Mutating a nanobody against a Hyphomicrobiales PIN domain-containing protein

Target, the PIN domain-containing protein (possibly a single domain of it): MAYSGINFVLDLEACLYFSEAGGNLKAALFQRAKVERIAVPKEVFDQVRIFDKSLADEISESDIEIVELDSDVYVAACALNEIFMTSGHRLNAAANEKVPFIALVHCAQNGAKPPCHLVSGDNGLHSSSMRSLCAALKVPFMEVTSF

Starting nanobody: QVQLQESGGGLVQPGSSLRLSCAASGFVVRIYPLHWVRQAPGKGPEWVSSISGRGDYINYATSVKGRFSISRDNPSKTLYLQMNSLRPEDSAVYYCARGSPYSTTVTSGEYDYRGQGTQVTVSS

Modelled complex:
């Protein structure tokens, strides 16, 4: 599977954080991609292109992998959604759109060393943030400012 | 941390105009759809208007369409609501709220953060 052995998956806000931070941080991201496997989901990449075409072009010319969510990821997304609902929570539409990316990171854990992390700027404590959803679903999370 | 701070409310007469502002910080503001939601005393929240992160998709509740105008200025990280031809039934606390960054279309009012609100009172 294309995502086996990926170390980090970036979400949309994480990608654009590097564009807004600029300078040395963006250069460091691309240098890091030469030695660690960093991925962006295809749907996230398509959104990056809408918001920042220059960054999207740099990503596609870099060592950052653009990965598609396959049927196994969507099956895992359904299973994770079921776990969340049996814990007494209900996902609204905004939270539900994040679950497939969390599922990708979950699927990337199979045999991975070190663990794969979802990297995100959505680090709030409310139940629908990327941070909180990852915690509830026991998927490794990293704040983009710590990456 | 995510911060949304509304301002610009007040006491006005029917037919008046007000402009509400929402200062946003602590996140990449330009990727998030933003909403105005209002709540009158003794009532549940009512969605008012939404704008996409880029500002290219806008939607309004039927009750405000043609009178209210939503806009955003992404360099200043500020959301606006221009309210014209105000009516007593527009009286409420108005909240700015943050939606999901993964939506390409503006949907009614689902959000993960909202501000403290600003009071609008329209009284003759």

The site was mostly helical. It combined nonpolar and aromatic target residues, including Leu12, Leu16, Tyr17, Ile50, Phe51, Phe101 and Met130, with the charged Glu13, Glu20, Glu97 and Lys98. A strand supplied Asp11, and loops supplied Asn92, Asp122, Gly124 and His126. Numbering runs sequentially along each chain and follows no antibody scheme.

Every structure and effect on binding described here was computed, and none was measured. Each variant was made from the best design so far, called the parent, and compared with it.

The first variant combined Arg30→His in CDR1 with Tyr102→His in CDR3, and it scored below the parent. The binder's Arg30 had formed a salt bridge with target Glu20 and a hydrogen bond to the backbone of Phe51. Its Tyr102 had hydrogen-bonded to target Asp11 and rested against Leu12, Lys98, Phe101 and Met130. The shorter histidines may have been unable to span these contacts, but the variant could not be placed reliably on the target, and neither mutation could be blamed alone.

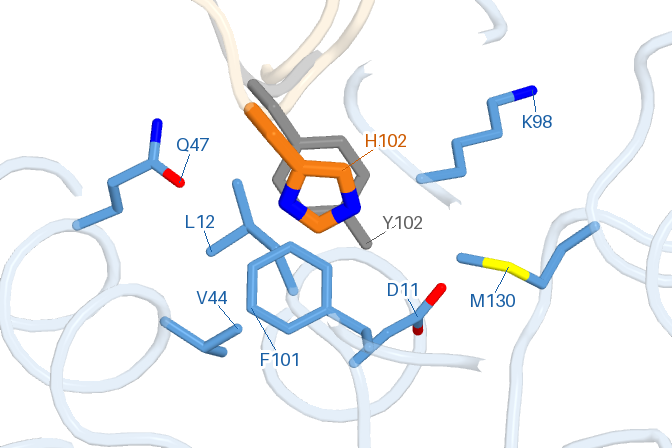
Tyr102→His, with the old side chain in gray, the new one in orange and target residues in blue, including Asp11, Leu12, Lys98, Phe101 and Met130. The close-ups each come from a single predicted structure, whose polar contacts are dashed; the description keeps to bonds found in a majority of the models.

Arg30→Met, made alone, scored above the parent. Methionine gave up the arginine's polar links to target Glu20 and Phe51 and lay against Leu16. The binder's framework Lys77 took over the salt bridge to Glu20, its Val28 reached target Tyr17, and its Asp112 hydrogen-bonded to target His126. Some CDR3 contacts lapsed, including the salt bridge from Arg98 to target Asp122. A flexible nonpolar side chain probably suited the surface around Leu16, especially as Glu20 still had a partner. This variant became the parent.

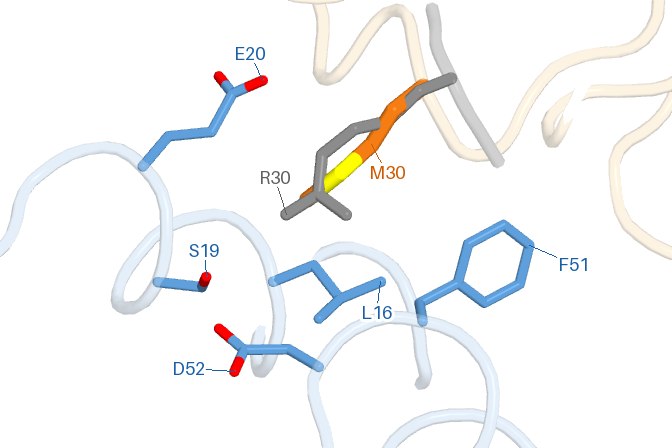
Arg30→Met, with target Leu16, Ser19, Glu20, Phe51 and Asp52.

For Ile31→Val in CDR1 together with Tyr102→Phe, the predicted effect was strongly negative. The binder's Ile31 had nestled among target Leu12, Glu13, Leu16 and Phe51, while its Tyr102 hydrogen-bonded to target Asp11. Removing just a methyl group and a hydroxyl left no trustworthy model of the complex. Looser packing, the missing hydrogen bond or both could have been responsible.

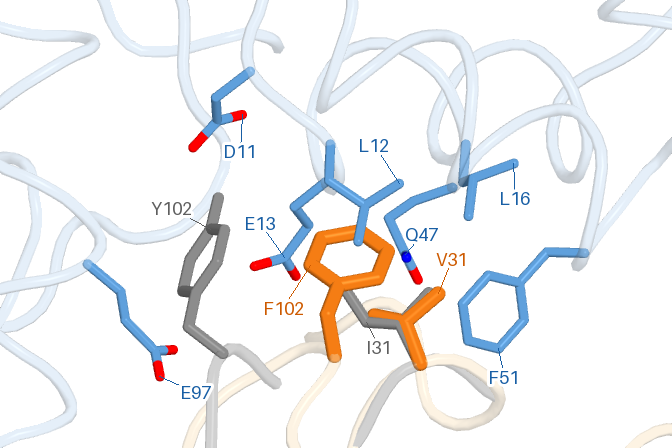
Ile31→Val and Tyr102→Phe overlaid on the parent's pose, with target residues including Asp11, Leu12, Glu13, Leu16 and Phe51.

Val28→Ile in CDR1 with Arg54→Lys in CDR2 scored about level with the parent, which was retained. Isoleucine kept the backbone hydrogen bond to target Glu13 and the packing against Glu13, Leu16 and Glu20, but lost Tyr17. Lysine touched target Phe51, whereas arginine had also covered Ile50. Elsewhere, the binder's Met30 left target Leu16 and its Lys77 left Glu20, while its Val2 met target His126 and its Arg98 paired with Asp122 again. Gains and losses may have roughly cancelled.

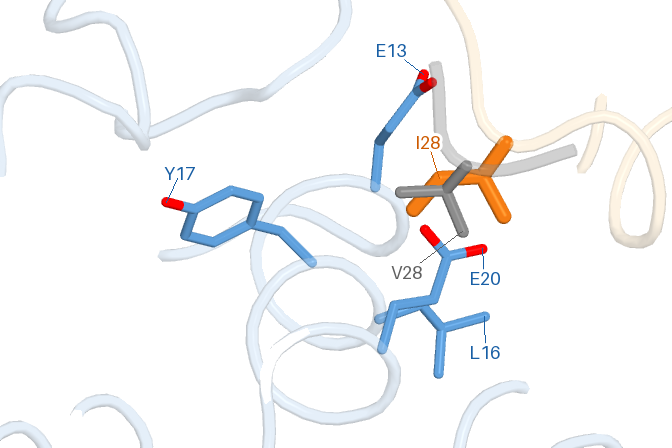
Val28→Ile, with target Glu13, Leu16, Tyr17 and Glu20.

Ile31→Phe scored far below the parent. No dependable binding arrangement emerged, so the ring's contacts were unknown. The space among target Leu12, Glu13, Leu16 and Phe51 had accommodated a branched aliphatic side chain, and a larger, flat ring plausibly did not fit there despite being hydrophobic too.

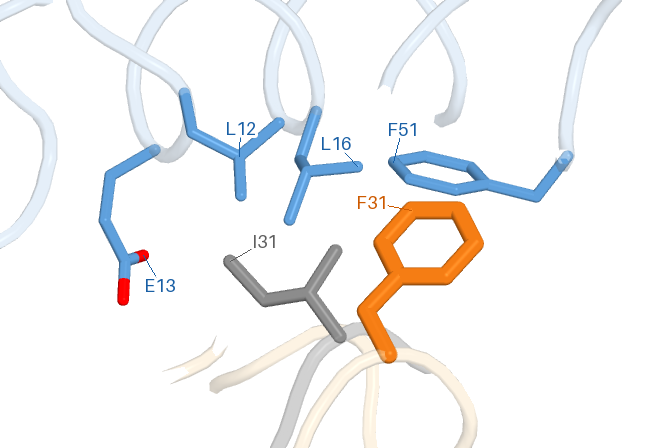
Ile31→Phe, with target Leu12, Glu13, Leu16 and Phe51.

The predicted effect of Phe27→His in CDR1 was negative. Phenylalanine had only grazed target Glu13 and Glu20, whereas histidine settled against Tyr17. However, the backbone hydrogen bond of the neighbouring binder Val28 switched from target Glu13 to Glu20, and Met30 came away from target Leu16. CDR3 both gained and lost polar contacts. The new contact seems to have come at the cost of disturbing the rest of CDR1.

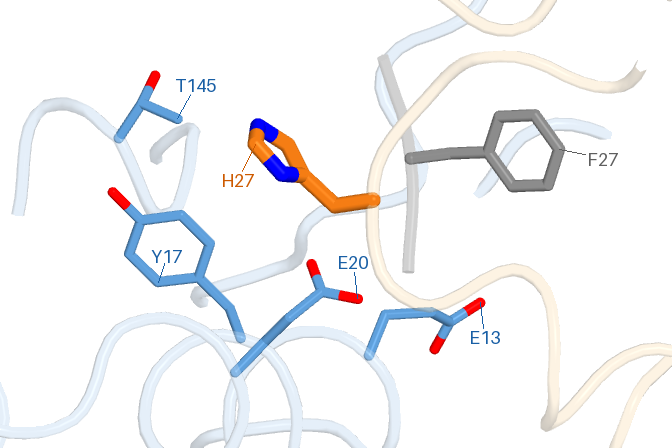
Phe27→His, with target Glu13, Tyr17, Glu20 and Thr145.

With Thr104→Lys in CDR3, the design scored above the parent. Threonine had hardly reached target Glu97, but the longer lysine lay along it and formed a salt bridge. The binder's Arg98 also regained its salt bridge to target Asp122, and its Glu110 met target Asn92. Bringing a positive charge within reach of an acidic side chain was the likely benefit, and the mutation was carried forward.

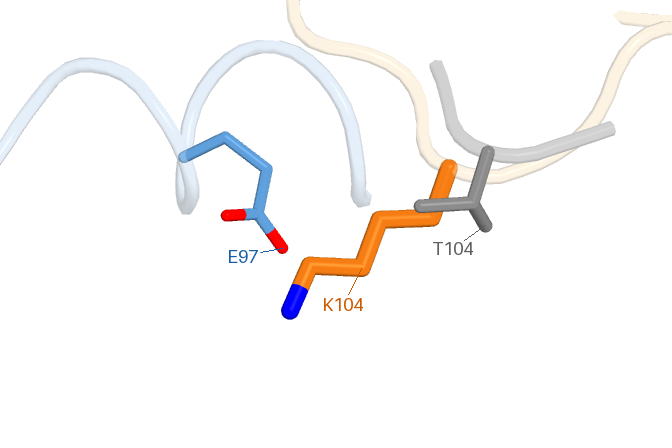
Thr104→Lys, with target Glu97.

The adjacent CDR3 mutations Thr105→Asp and Val106→Leu together had a positive predicted effect. Neither position made lasting contact with the target, before or after. The binder's Glu110 gained hydrogen bonds to the backbone of target Ala93 and Ala94, while its Tyr102 lost the one to target Asp11. The pair may have acted indirectly through the shape of the loop, though their contributions could not be separated. Both were kept in the new parent.

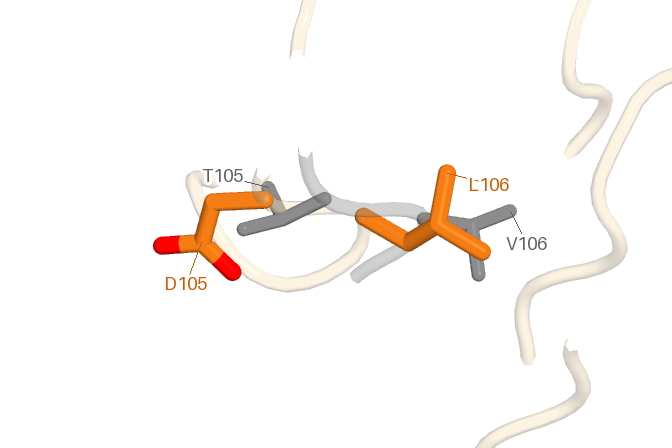
Thr105→Asp and Val106→Leu, with no target residue near enough to be drawn.

A variant carrying Met30→Ser and Arg54→Leu scored below the parent. Serine lost methionine's contact with target Leu16 and only brushed Glu20 and Phe51. Leucine kept target Phe51 but did not reach Ile50. Both side chains were shorter than those they replaced, so reduced coverage of this nonpolar surface was a reasonable explanation, without singling out either.

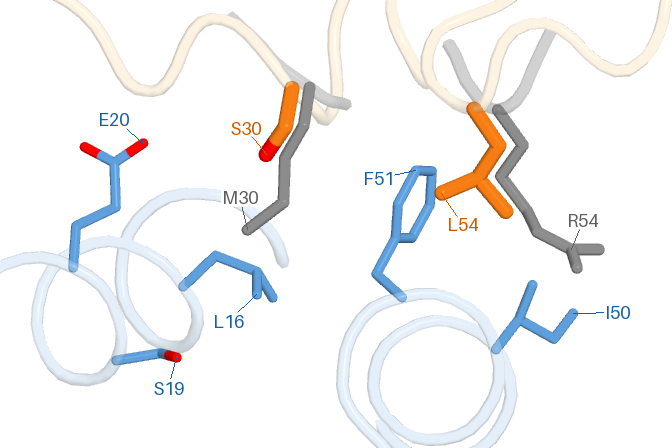
Met30→Ser and Arg54→Leu, with target Leu16, Ser19, Glu20, Ile50 and Phe51.

Pro101→Ile in CDR3 had a negative predicted effect. Proline had made only glancing contact with target Leu12 and Gln47. Isoleucine packed against Leu12, and the binder's Tyr102 gained contact with target Ala94, so the contacts did not explain the result. Proline restricts the backbone and may have helped to hold the loop in shape.

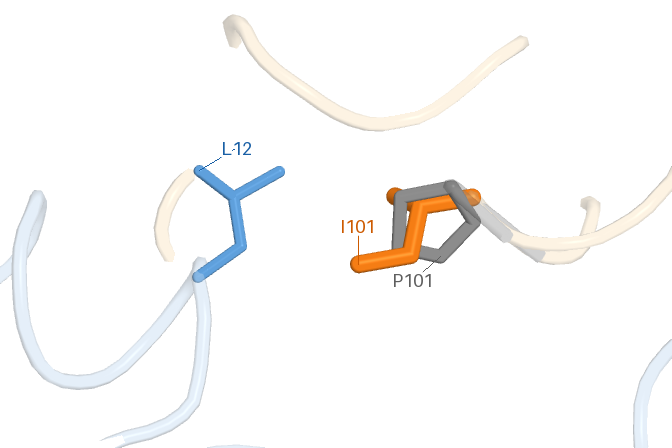
Pro101→Ile, with target Leu12.

Val28→Leu scored far below the parent. Leucine preserved the backbone hydrogen bond to target Glu13 and most of valine's packing, but lost Tyr17. The binder's Met30, Lys77 and Tyr102 also parted from target Leu16, Glu20 and Glu97, respectively, although its Ser100 and Ser103 gained hydrogen bonds to Glu97. The earlier variant containing Ile28 had shared several of these losses without falling, so they did not account for the size of the drop. One possibility is that the position prefers branching at the beta carbon, which valine and isoleucine have and leucine lacks.

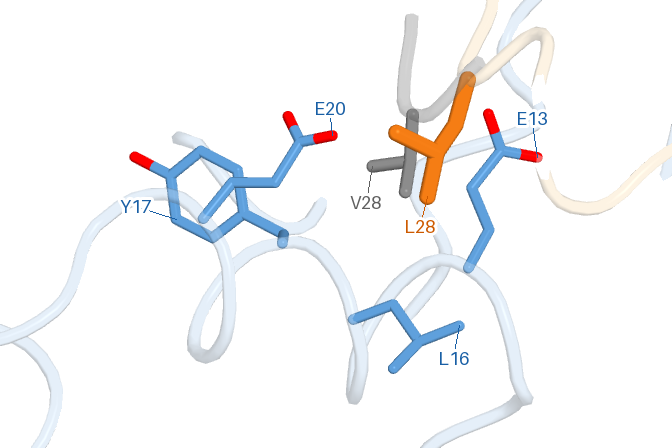
Val28→Leu, with target Glu13, Leu16, Tyr17 and Glu20.

At the same position, the predicted effect of Val28→Asn was strongly negative. Valine had sat against target Glu13, Leu16, Tyr17 and Glu20, and with asparagine the nanobody's placement became uncertain. An amide is costly to bury without hydrogen-bond partners, which may have made it a poor substitute on this face of the helix.

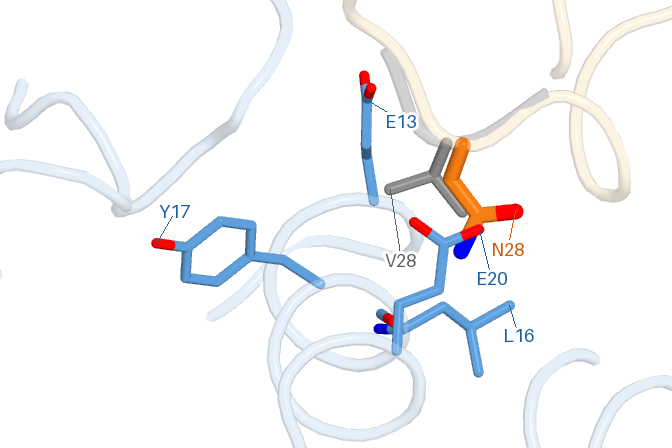
Val28→Asn overlaid on the parent's pose, with target Glu13, Leu16, Tyr17 and Glu20.

Pairing Arg54→Tyr with Tyr113→Trp in CDR3 gave a variant that scored far below the parent. The binder's Arg54 had lain across target Ile50 and Phe51, and its Tyr113 against target His126. The replacements only skimmed those same partners, and the binder's Glu110 lost its hydrogen bond to target Ala94. The bulky rings apparently could not settle as closely, though the share of each in the outcome was unknown.

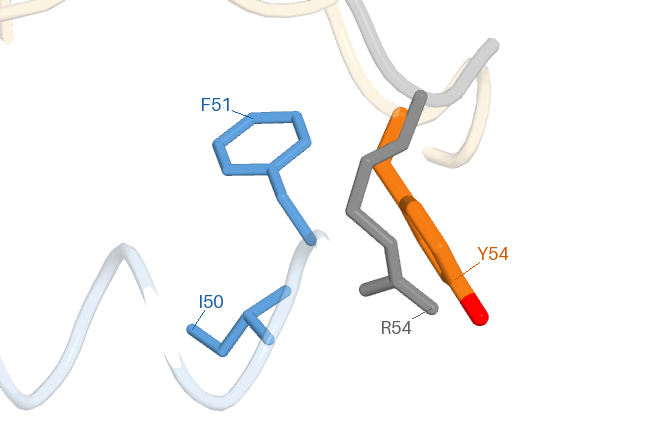
Arg54→Tyr, with target Ile50 and Phe51.

Tyr32→Lys in CDR1 had a large negative predicted effect. Tyrosine had both hydrogen-bonded to target Glu13 and packed against it. Lysine could in principle pair with that glutamate, yet no convincing complex was modelled. This suggested that an opposite charge could not replace the ring and its well-placed hydroxyl.

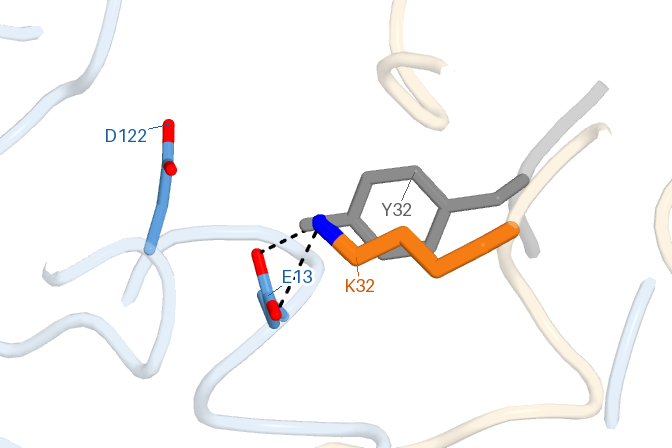
Tyr32→Lys, with target Glu13 and Asp122.

Val28→Thr combined with Tyr32→Arg scored far below the parent. Both original residues had gripped target Glu13, and the variant's position was too uncertain to assign new contacts. Threonine keeps valine's shape but adds polarity, while arginine trades the aromatic ring for a charge. The result agreed with the earlier polar mutations at these positions, but isolated neither.

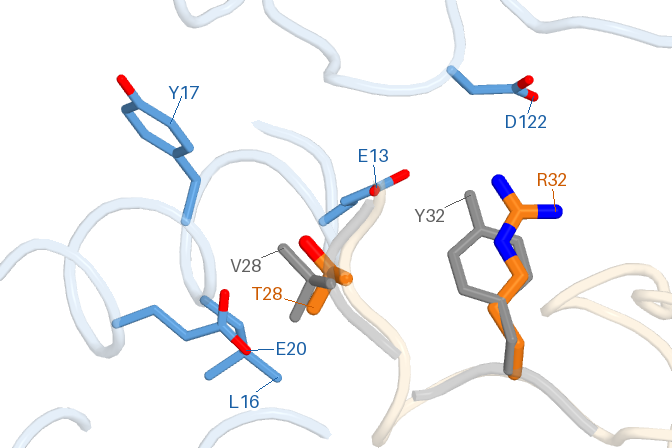
Val28→Thr and Tyr32→Arg overlaid on the parent's pose, with target Glu13, Leu16, Tyr17, Glu20 and Asp122.

The best design overall carried Arg30→Met, Thr104→Lys, Thr105→Asp and Val106→Leu. It scored far above the starting nanobody, and its interface was predicted with moderate confidence.

Final nanobody: QVQLQESGGGLVQPGSSLRLSCAASGFVVMIYPLHWVRQAPGKGPEWVSSISGRGDYINYATSVKGRFSISRDNPSKTLYLQMNSLRPEDSAVYYCARGSPYSKDLTSGEYDYRGQGTQVTVSS

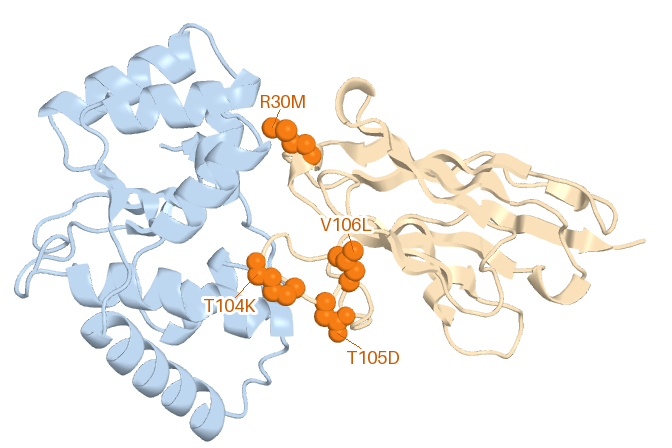
The whole final complex, with the target in pale blue, the binder in pale orange and the side chains that differ from the start as orange spheres.

Against this target, the predictions favored a CDR1 fitted closely to the helix bearing target Glu13, Leu16 and Glu20. On the binder, that meant a nonpolar, beta-branched residue at 28 with its backbone bonded to Glu13, methionine at 30, isoleucine at 31 and tyrosine at 32. Around this core, the binder's long Arg54 covered target Ile50 and Phe51, and its Lys77 paired with target Glu20. In CDR3, Tyr102 lay among target Glu97, Lys98, Phe101 and Met130, Glu110 bonded to the target backbone at Ala93 and Ala94, and Asp112 and Tyr113 met target His126.

The predictions also favored lysine at binder position 104, although its salt bridge to target Glu97 was not among the final model's main contacts, and the Asp105 and Leu106 pair outside the contact surface. They disfavored leucine or asparagine at 28, phenylalanine at 31, a positive charge at 32, and the tested replacements of Phe27 and Pro101, even though those last mutations added contacts. Evidence against changing positions 54, 102 and 113 came only from paired mutations and was less certain.